# Side-chain swaps in a nanobody against RidA

The nanobody covers a patch of the bacterial enamine deaminase RidA made of an exposed loop and an adjacent helical face. The surface is rich in charged side chains, with a few hydrophobic ones among them.

Target sequence: MQKHLYYVPGVVVSNVTKQIYVSGQNGLRKDTQGRVLNEGDLEDQTRVALEKIETILANAGATLNDVVQVTVFLRDASDRDKHAEIRAKFFKEKQPASTLVGTDFIFKEMLVEINAIAAI

Starting nanobody: QVQLQESGGGLVQAGGSLRLSCAASGTTFSIKAMGWYRQAPGKERELVAGIDSYGYTYYADSVKSRFTISRDNAKNTVYLQMNSLKPEDTAVYYCAANNELDFTADYWGQGTQVTVSS

This is the structural model for those sequences.
């Protein structure tokens, strides 16, 4: 039986030249009228949130492999394992330190919000 | 800049099929999502279908199961296969492309007319 760890207990970084702090990103998709298109879709909202983080990191010369810590907020804490499986597709080489909690959100359509800290 | 060129519109009888194509050219490396909007006379332009660089697809309720969006990444082209067409599908169909994963539009095509006769 194979267990997959989607996070590590801690991360040590040395000789850091740049620290990047990424604000919380939601995973909402909208059309030109501002309508949310992916309500109820945790897989897509997780993917979109991580893609937004990846874009912000790329503008700073970093990738998701440089992420040392994430904080994940879920509307439904019972979605923990589903979120973790989706997230693993993005953090293949290194797993960040991780906090995951259930909470309410600013927008009713949000199922997930993710912030991140990266170091290079 | 990105340019979008639609093709494949035309006149078809109800129950028939059409396939729309939208080819992107220019600085296409920045495109993360493409989609199809339509606009009937006197109505607002509405999102019909979208596809992103990860293969996520969206369909409006009015076209689910009848329309299929697909993408050829090598050609930077998206297709809209429209089956079981109805007179209410009559509209100008616009290709849209976006530098973000949502289905807003940074770029628009010129539109192609689809007319479904009863």
């Amino acid at each position: 039986m194979q267990k997959h760890l989607y996070y590590v207990p801690g991360v040590v970084v040395s000789n850091v030249t740049k620290q990047i702090y990424v604000s919380g990103q939601n995973g909402l998709r909208k059309d030109t009228q501002g309508r949310v298109l992916n309500e109820g879709d945790l897989e897509d909202q997780t993917r979109v949130a991580l893609e937004k983080i990846e874009t912000i990191l790329a503008n700073a010369g970093a990738t998701l492999n440089d992420v040392v810590q994430v904080t994940v907020f879920l509307r439904d804490a019972s979605d923990r394992d589903k979120h973790a499986e989706i997230r693993a597709k993005f953090f293949k080489e290194k797993q960040p330190a991780s906090t995951l909690v259930g909470t309410d959100f600013i927008f009713k359509e949000m199922l997930v919000e993710i912030n991140a800290i990266a170091a290079i | 800049q990105v340019q979008l060129q639609e093709s494949g519109g035309g006149l078809v009888q109800a129950g028939g099929s059409l396939r729309l194509s939208c080819a992107a050219s220019g600085t296409t490396f920045s495109i993360k999502a493409m989609g199809w909007y339509r606009q009937a006379p006197g109505k607002e332009r509405e999102l019909v279908a979208g596809i992103d660089s990860y293969g996520y697809t969206y369909y409006a309720d009015s076209v689910k199961s009848r329309f299929t969006i697909s993408r050829d990444n090598a050609k930077n082209t998206v297709y809209l296969q429209m089956n079981s067409l109805k007179p209410e599908d009559t509209a100008v169909y616009y290709c849209a492309a976006n530098n973000e994963l949502d289905f807003t539009a940074d770029y628009w095509g010129q539109g192609t007319q689809v007319t479904v006769s009863s």

Numbering runs sequentially along each chain, not by an antibody scheme. All structures and outcomes here are computed, and none comes from an experiment. Each mutant is built on and compared with the working design, the best so far.

## Lys32 to Arg, Phe103 to Tyr

We put arginine in place of Lys32, which hydrogen-bonds to target Thr55, and tyrosine in place of Phe103, which lies against target Leu37 and pairs backbones with Lys30. With these swaps, binding is likely to be far poorer. No reliable pose emerges to show why such conservative changes cost so much.

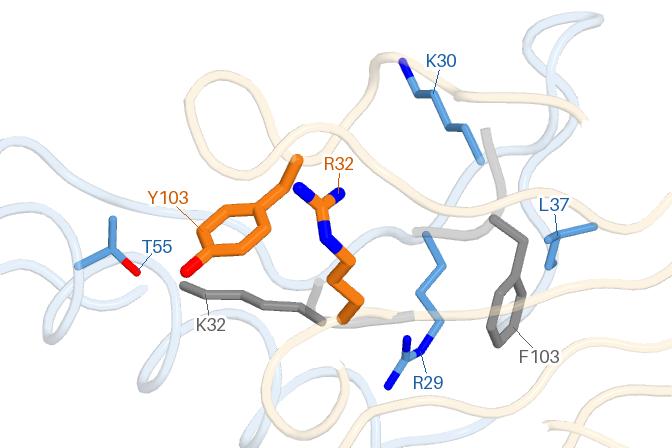
Tyr103 and Arg32 overlaid on the earlier pose near target Lys30, Leu37 and Thr55, with old side chains gray, new ones orange and target residues blue. Here and below, any dashes link polar atoms that lie close in one sampled model; the text follows the consensus of the predictions, so the two can differ.

## Tyr56 to Lys, Thr104 to Pro

Lysine goes in place of Tyr56, which rests on target Arg29 and Asp44, and proline in place of Thr104, which touches target Asp31 and Thr32. Together they give a severely compromised predicted affinity. The placement is uncertain; lysine may repel Arg29, or proline may distort CDR3.

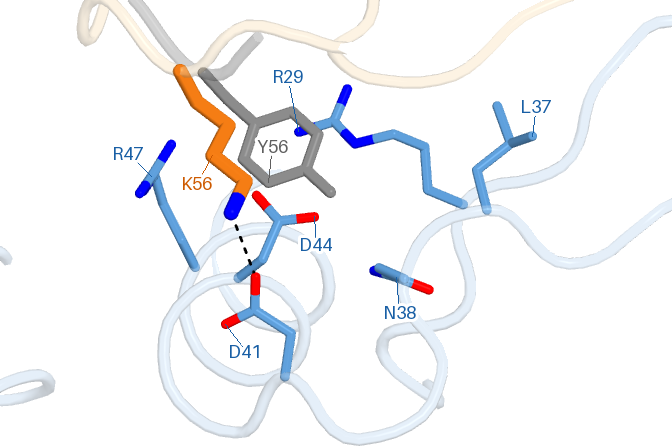
Lys56 with target Arg29 and Asp44.

## Leu101 and Asp102 to Arg

Arginine goes in place of both Leu101, which contacts target Arg29, Val48 and Glu51, and Asp102, which meets Arg29 and Lys30. So edited, the nanobody is expected to bind far less strongly. It finds no convincing pose, plausibly because the added positive charge faces a basic stretch of the target.

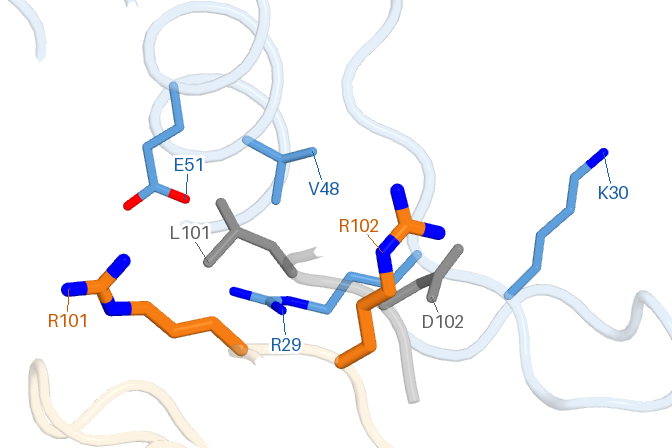
Arg101 and Arg102 with target Arg29, Lys30, Val48 and Glu51.

## Asn99 to His, Asp102 to Gln

Histidine goes in place of Asn99, which has no steady contact, and glutamine in place of Asp102, beside target Arg29 and Lys30. Predicted affinity rises, and this becomes the working design. Gln102 hydrogen-bonds to the target backbone at Leu28 and Lys30, and binder Lys32 gains a salt bridge to target Glu51. Glutamine's reach and hydrogen-bond donor may explain the gain, though His99 could contribute without touching the target.

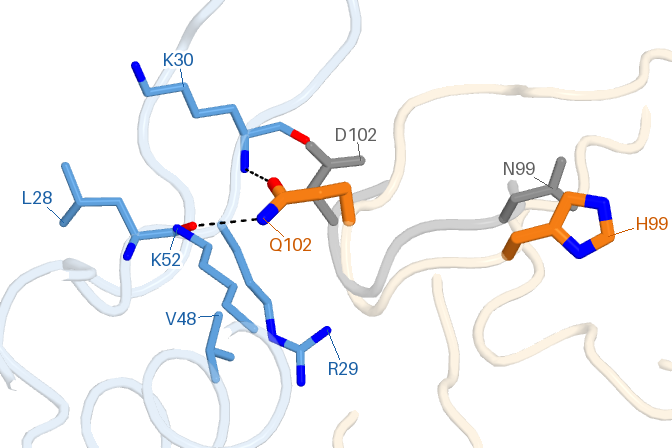
Gln102 and His99, with target Leu28, Arg29 and Lys30.

## Tyr54 to Asn, Phe103 to Arg

Asparagine in place of Tyr54 removes a ring contacting target Arg47, Glu51 and Phe90; arginine in place of Phe103 removes one lying on target Arg29 and Leu37. This mutant's modelled hold is far weaker. No dependable pose results, but arginine seems a poor partner for either Arg29 or Leu37.

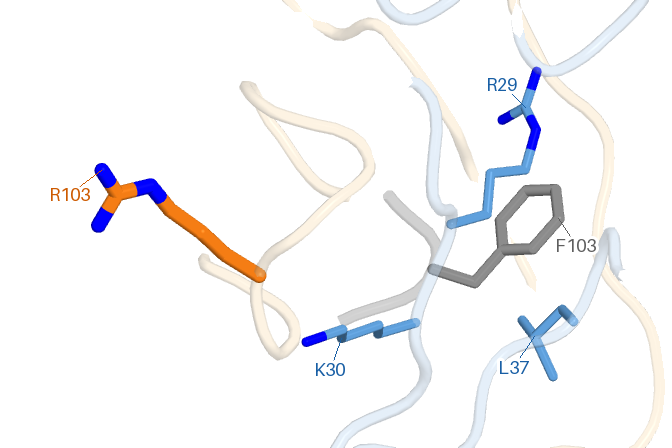
Arg103 overlaid on the earlier pose by target Arg29, Lys30 and Leu37.

## Tyr54 to Glu, Gly55 to Asp

Glutamate goes in place of Tyr54, a hydrogen-bond partner of target Glu51, and aspartate in place of Gly55, which has no steady contact. Binding is likely to be comparable, and the working design stays. Glu54 touches only target Arg47, and Asp55 makes no lasting contact. Attraction to that arginine may offset losing the ring.

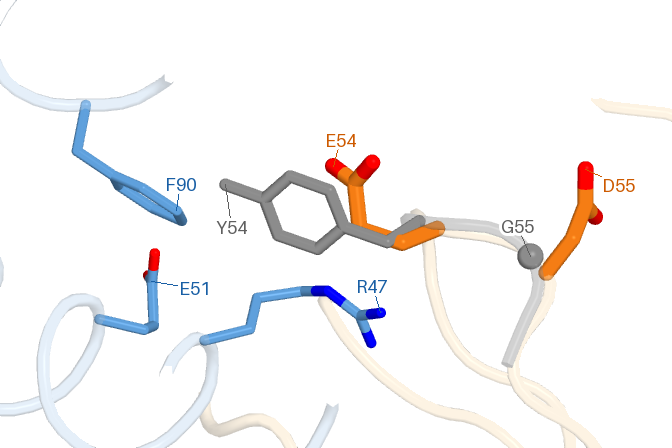
Glu54 and Asp55 with target Arg47, Glu51 and Phe90.

## Tyr54 to Glu, Phe103 to Asp

Glutamate in place of Tyr54, on the target helix, now accompanies aspartate in place of Phe103, on target Arg29 and Leu37. The pair leaves predicted affinity badly compromised, with no settled pose. Since Glu54 is tolerated alongside Asp55, suspicion falls on losing the hydrophobic ring at 103.

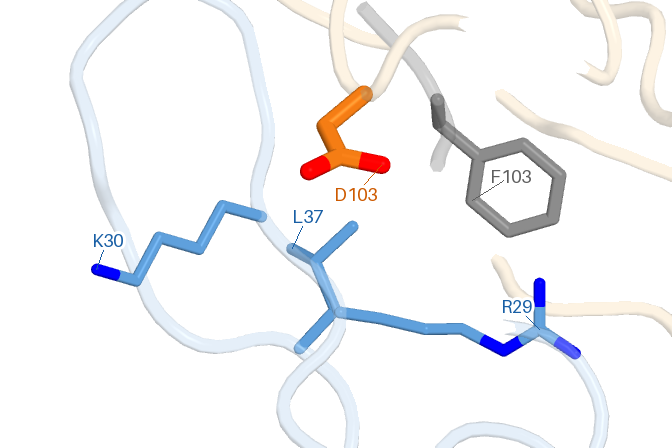
Asp103 overlaid on the earlier pose by target Arg29, Lys30 and Leu37.

## Tyr56 to Phe, Gln102 to Leu

Phenylalanine goes in place of Tyr56, which here hydrogen-bonds to the target's Leu37 backbone, and leucine in place of Gln102, which bonds to its Leu28 and Lys30 backbone. The nanobody is expected to bind much less strongly. The pose is unresolved, but neither new side chain can form those bonds.

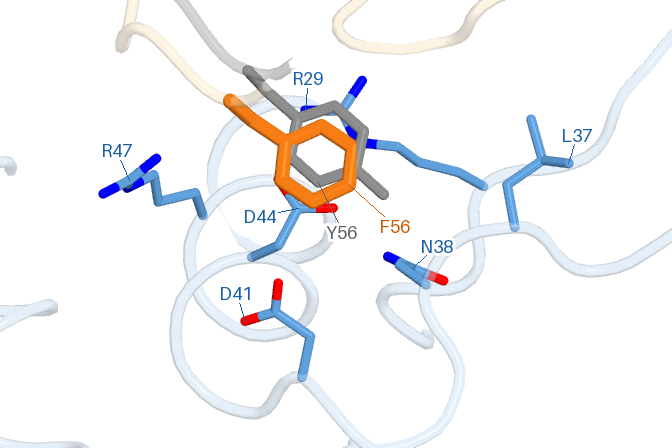
Phe56 with target Arg29, Leu37 and Asp44.

## Tyr54 to Phe, Gln102 to Ile

Phenylalanine in place of Tyr54 removes the hydroxyl by target Glu51, and isoleucine in place of Gln102 removes the amide bound to the target loop. Computed affinity falls steeply, without a trustworthy pose. This again hints that 102 needs a polar group, though neither swap is tested alone.

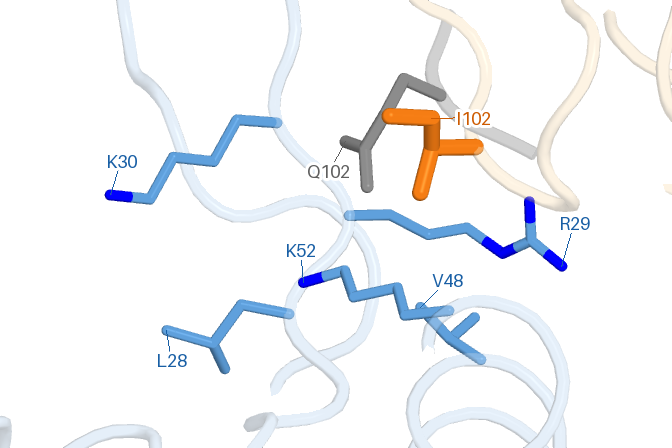
Ile102 with target Leu28, Arg29 and Lys30.

## Ser30 to Arg, Tyr58 to Trp

Arginine goes in place of Ser30, which has no steady contact, and tryptophan in place of Tyr58, which hydrogen-bonds to target Arg35 and touches Leu37. The modelled hold is stronger, and both swaps enter the working design. Trp58 lies against both target residues and hydrogen-bonds to the Leu37 backbone. The broader ring is a plausible cause, although Arg30, still without a partner, may help indirectly.

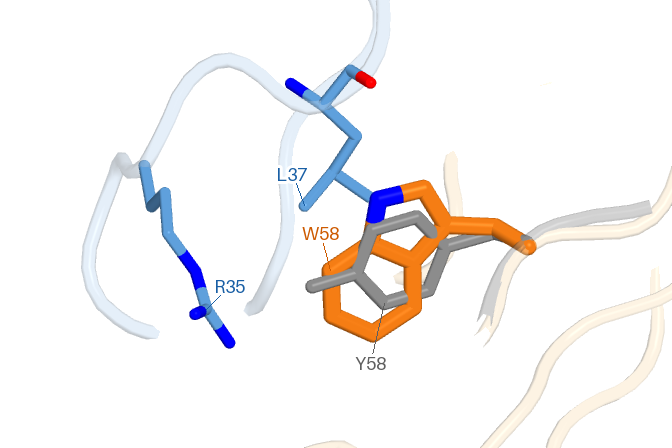
Trp58 with target Arg35 and Leu37.

## Tyr54 to Leu, Leu101 to Phe

Leucine goes in place of Tyr54, on target Arg47 and Glu51, and phenylalanine in place of Leu101, on target Val48 and Glu51. Binding is likely to be much poorer. Leu54 cannot hydrogen-bond to Glu51, Phe101 loses Val48, and binder Lys32 lets go of target Thr55. The ring at 101 may fit the helix badly.

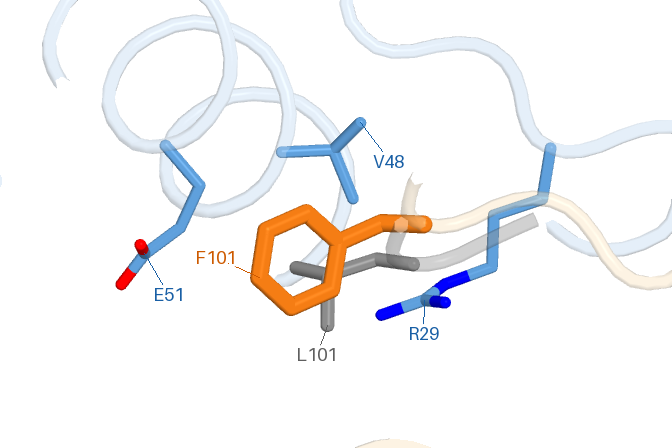
Phe101 with target Arg29, Val48 and Glu51.

## Lys32 to Ile, Phe103 to Leu

We try isoleucine in place of Lys32, which binds target Glu51 and Thr55, and leucine in place of Phe103, on target Arg29 and Leu37. These give a heavily compromised predicted affinity and no credible pose. Losing either the salt bridge or the flat ring could be responsible.

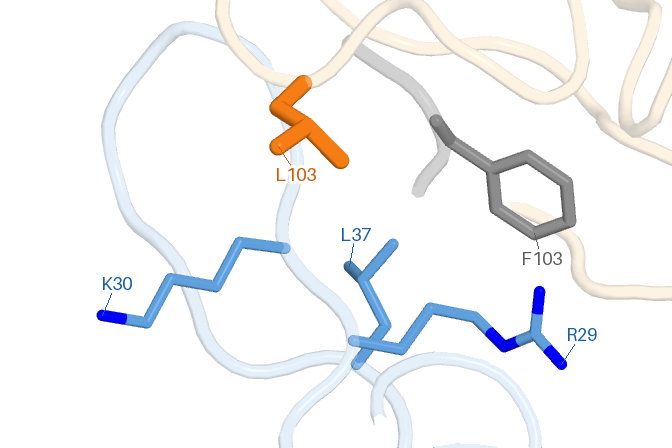
Leu103 overlaid on the earlier pose by target Arg29, Lys30 and Leu37.

## Tyr54 to Trp, Leu101 to Asn

Tryptophan goes in place of Tyr54, on target Arg47 and Glu51, and asparagine in place of Leu101, on target Val48 and Glu51. The mutant is expected to bind less strongly. Trp54 trades Glu51 for target Phe90, while Asn101 hydrogen-bonds to Glu51 but loses Val48. Binder Lys32, Gln102 and Phe103 also shed contacts, suggesting that leucine helps seat CDR3.

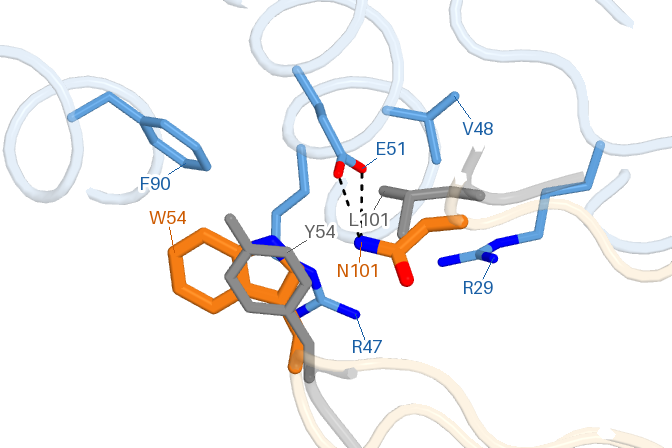
Trp54 and Asn101 with target Arg47, Val48, Glu51 and Phe90.

## Tyr54 to Gln, Tyr56 to Ser

Glutamine in place of Tyr54 and serine in place of Tyr56 remove the rings covering target Arg47 and Glu51, and Arg29 and Asp44, respectively. Predicted affinity falls sharply. No firm pose remains, perhaps because CDR2 offers too little surface.

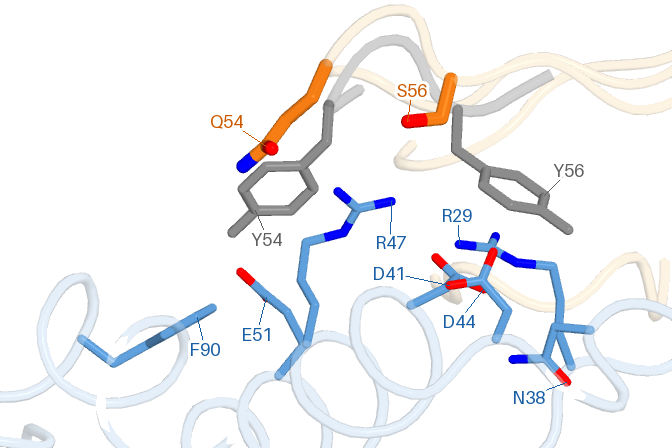
Gln54 and Ser56 overlaid on the earlier pose by target Arg29, Asp44, Arg47 and Glu51.

## Phe103 to Trp

The sole swap is tryptophan in place of Phe103, which lies on target Arg29 and Leu37 and pairs backbones with Lys30. This mutant's computed hold is weaker. Trp103 keeps all those contacts, so they do not explain the loss; the larger ring may simply fit less comfortably.

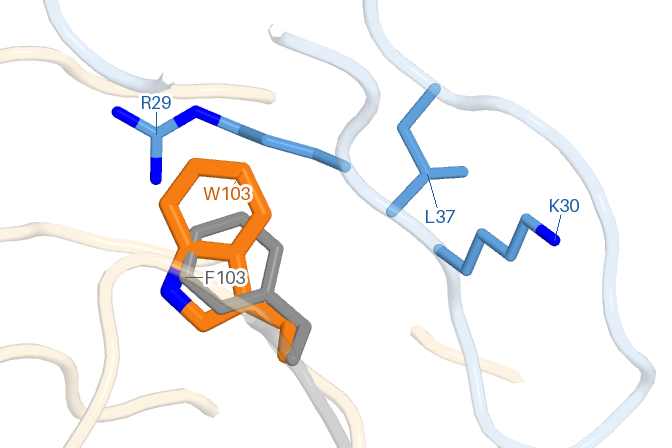
Trp103 with target Arg29, Lys30 and Leu37.

## Tyr54 to Glu, Tyr56 to Thr

Glutamate goes in place of Tyr54, on target Arg47 and Glu51, and threonine in place of Tyr56, on target Arg29 and Asp44. Binding is likely to be far poorer, and the pose is undetermined. Given the earlier tolerance of Glu54, losing Tyr56 is the likelier cause.

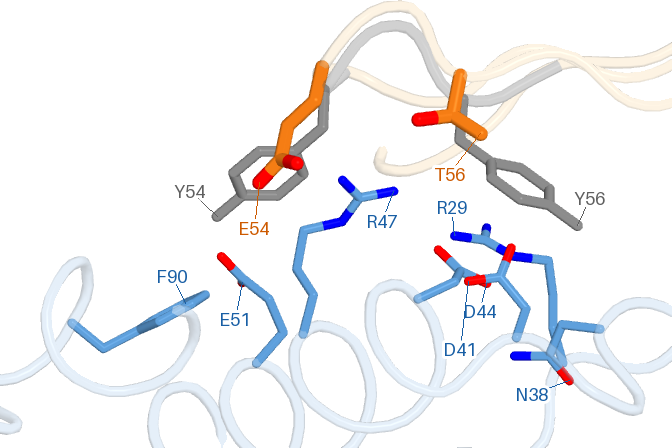
Thr56 and Glu54 overlaid on the earlier pose by target Arg29, Asp44, Arg47 and Glu51.

## Trp58 to Phe, Thr104 to Val

Phenylalanine goes in place of Trp58, on target Arg35 and Leu37, and valine in place of Thr104, on target Asp31 and Thr32. Modelled affinity is greatly compromised. Phe58 keeps only the packing on Leu37. Val104 retains its neighbours, but the binder's framework Tyr37 and Trp108 lose their hydrogen bond and packing, respectively, to target Thr32. Each swap removes a polar group that may help position the target loop.

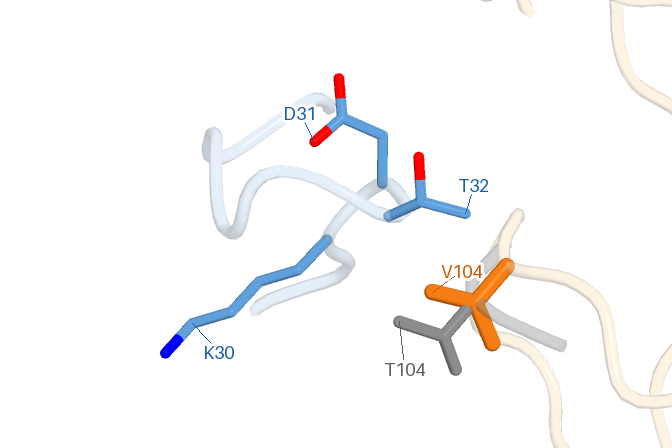
Val104 with target Lys30, Asp31 and Thr32.

## Glu100 to Thr

We put threonine in place of Glu100, a CDR3 residue with no steady target contact. The nanobody is predicted to bind more strongly, and this becomes the working design. Thr100 has no steady contact either. Removing a negative charge near target Glu51 may ease repulsion, or threonine may favor the bound shape of CDR3.

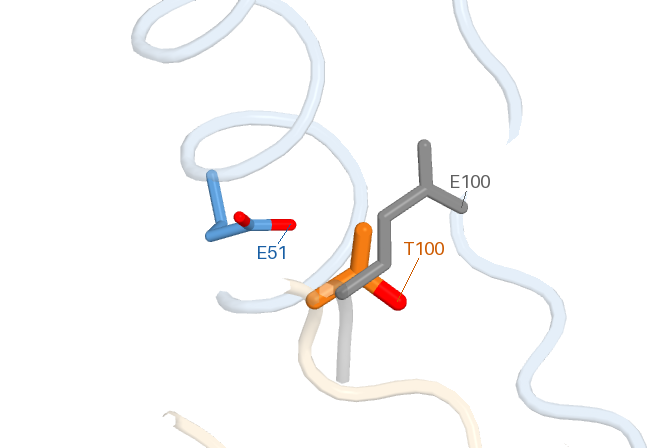
Thr100 with target Glu51.

## His99 to Arg

Arginine goes in place of His99, which also lacks a steady contact. Predicted affinity holds steady, so histidine stays. Arg99 finds no target partner, which probably explains the indifference.

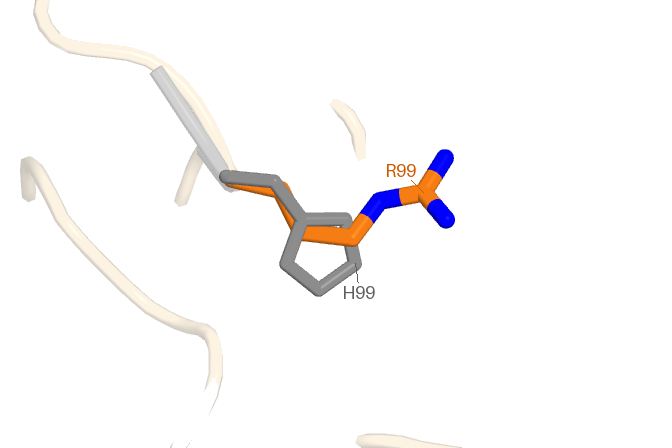
Arg99, with no target residue close enough to draw.

## The resulting nanobody

The best design carries Arg30, Trp58, His99, Thr100 and Gln102. Its predicted binding is far better than at the start, with moderate confidence in the modelled interface.

Final sequence: QVQLQESGGGLVQAGGSLRLSCAASGTTFRIKAMGWYRQAPGKERELVAGIDSYGYTWYADSVKSRFTISRDNAKNTVYLQMNSLKPEDTAVYYCAANHTLQFTADYWGQGTQVTVSS

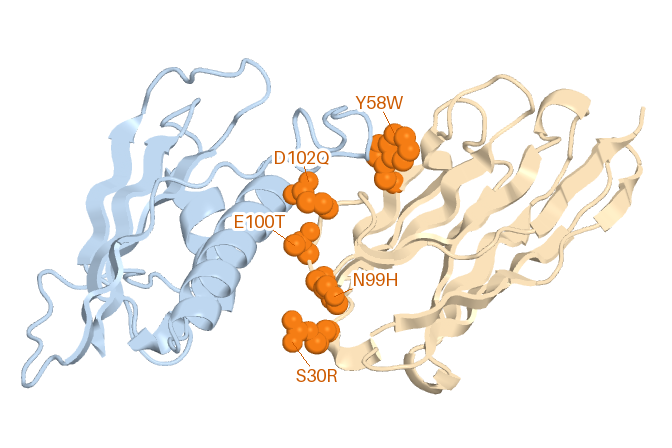
The final complex, with target pale blue, binder pale orange and side chains that differ from the start as orange spheres.

## What this target wants

The predictions favor a binder that grips the target loop from Leu28 to Leu37 through both backbone hydrogen bonds and packing. In CDR3, that means leucine at 101 against target Val48, glutamine at 102 reaching the loop backbone, phenylalanine at 103 on target Arg29 and Leu37, and threonine at 104 by target Thr32. In CDR2, they favor tyrosine at 56 and tryptophan at 58, rings that also donate hydrogen bonds. Binder Lys32 and Asp52 supply salt bridges to target Glu51 and Arg29, although Asp52 is never varied.

Binder position 99 appears permissive, 54 can accept glutamate alongside Asp55, and 100 does better with threonine than glutamate. The predictions argue against positive charge facing target Arg29 and Lys30, purely hydrophobic side chains at 102, and replacing Tyr56 or Phe103. Most of these cautions rest on paired swaps, so the blame on any single residue remains an inference.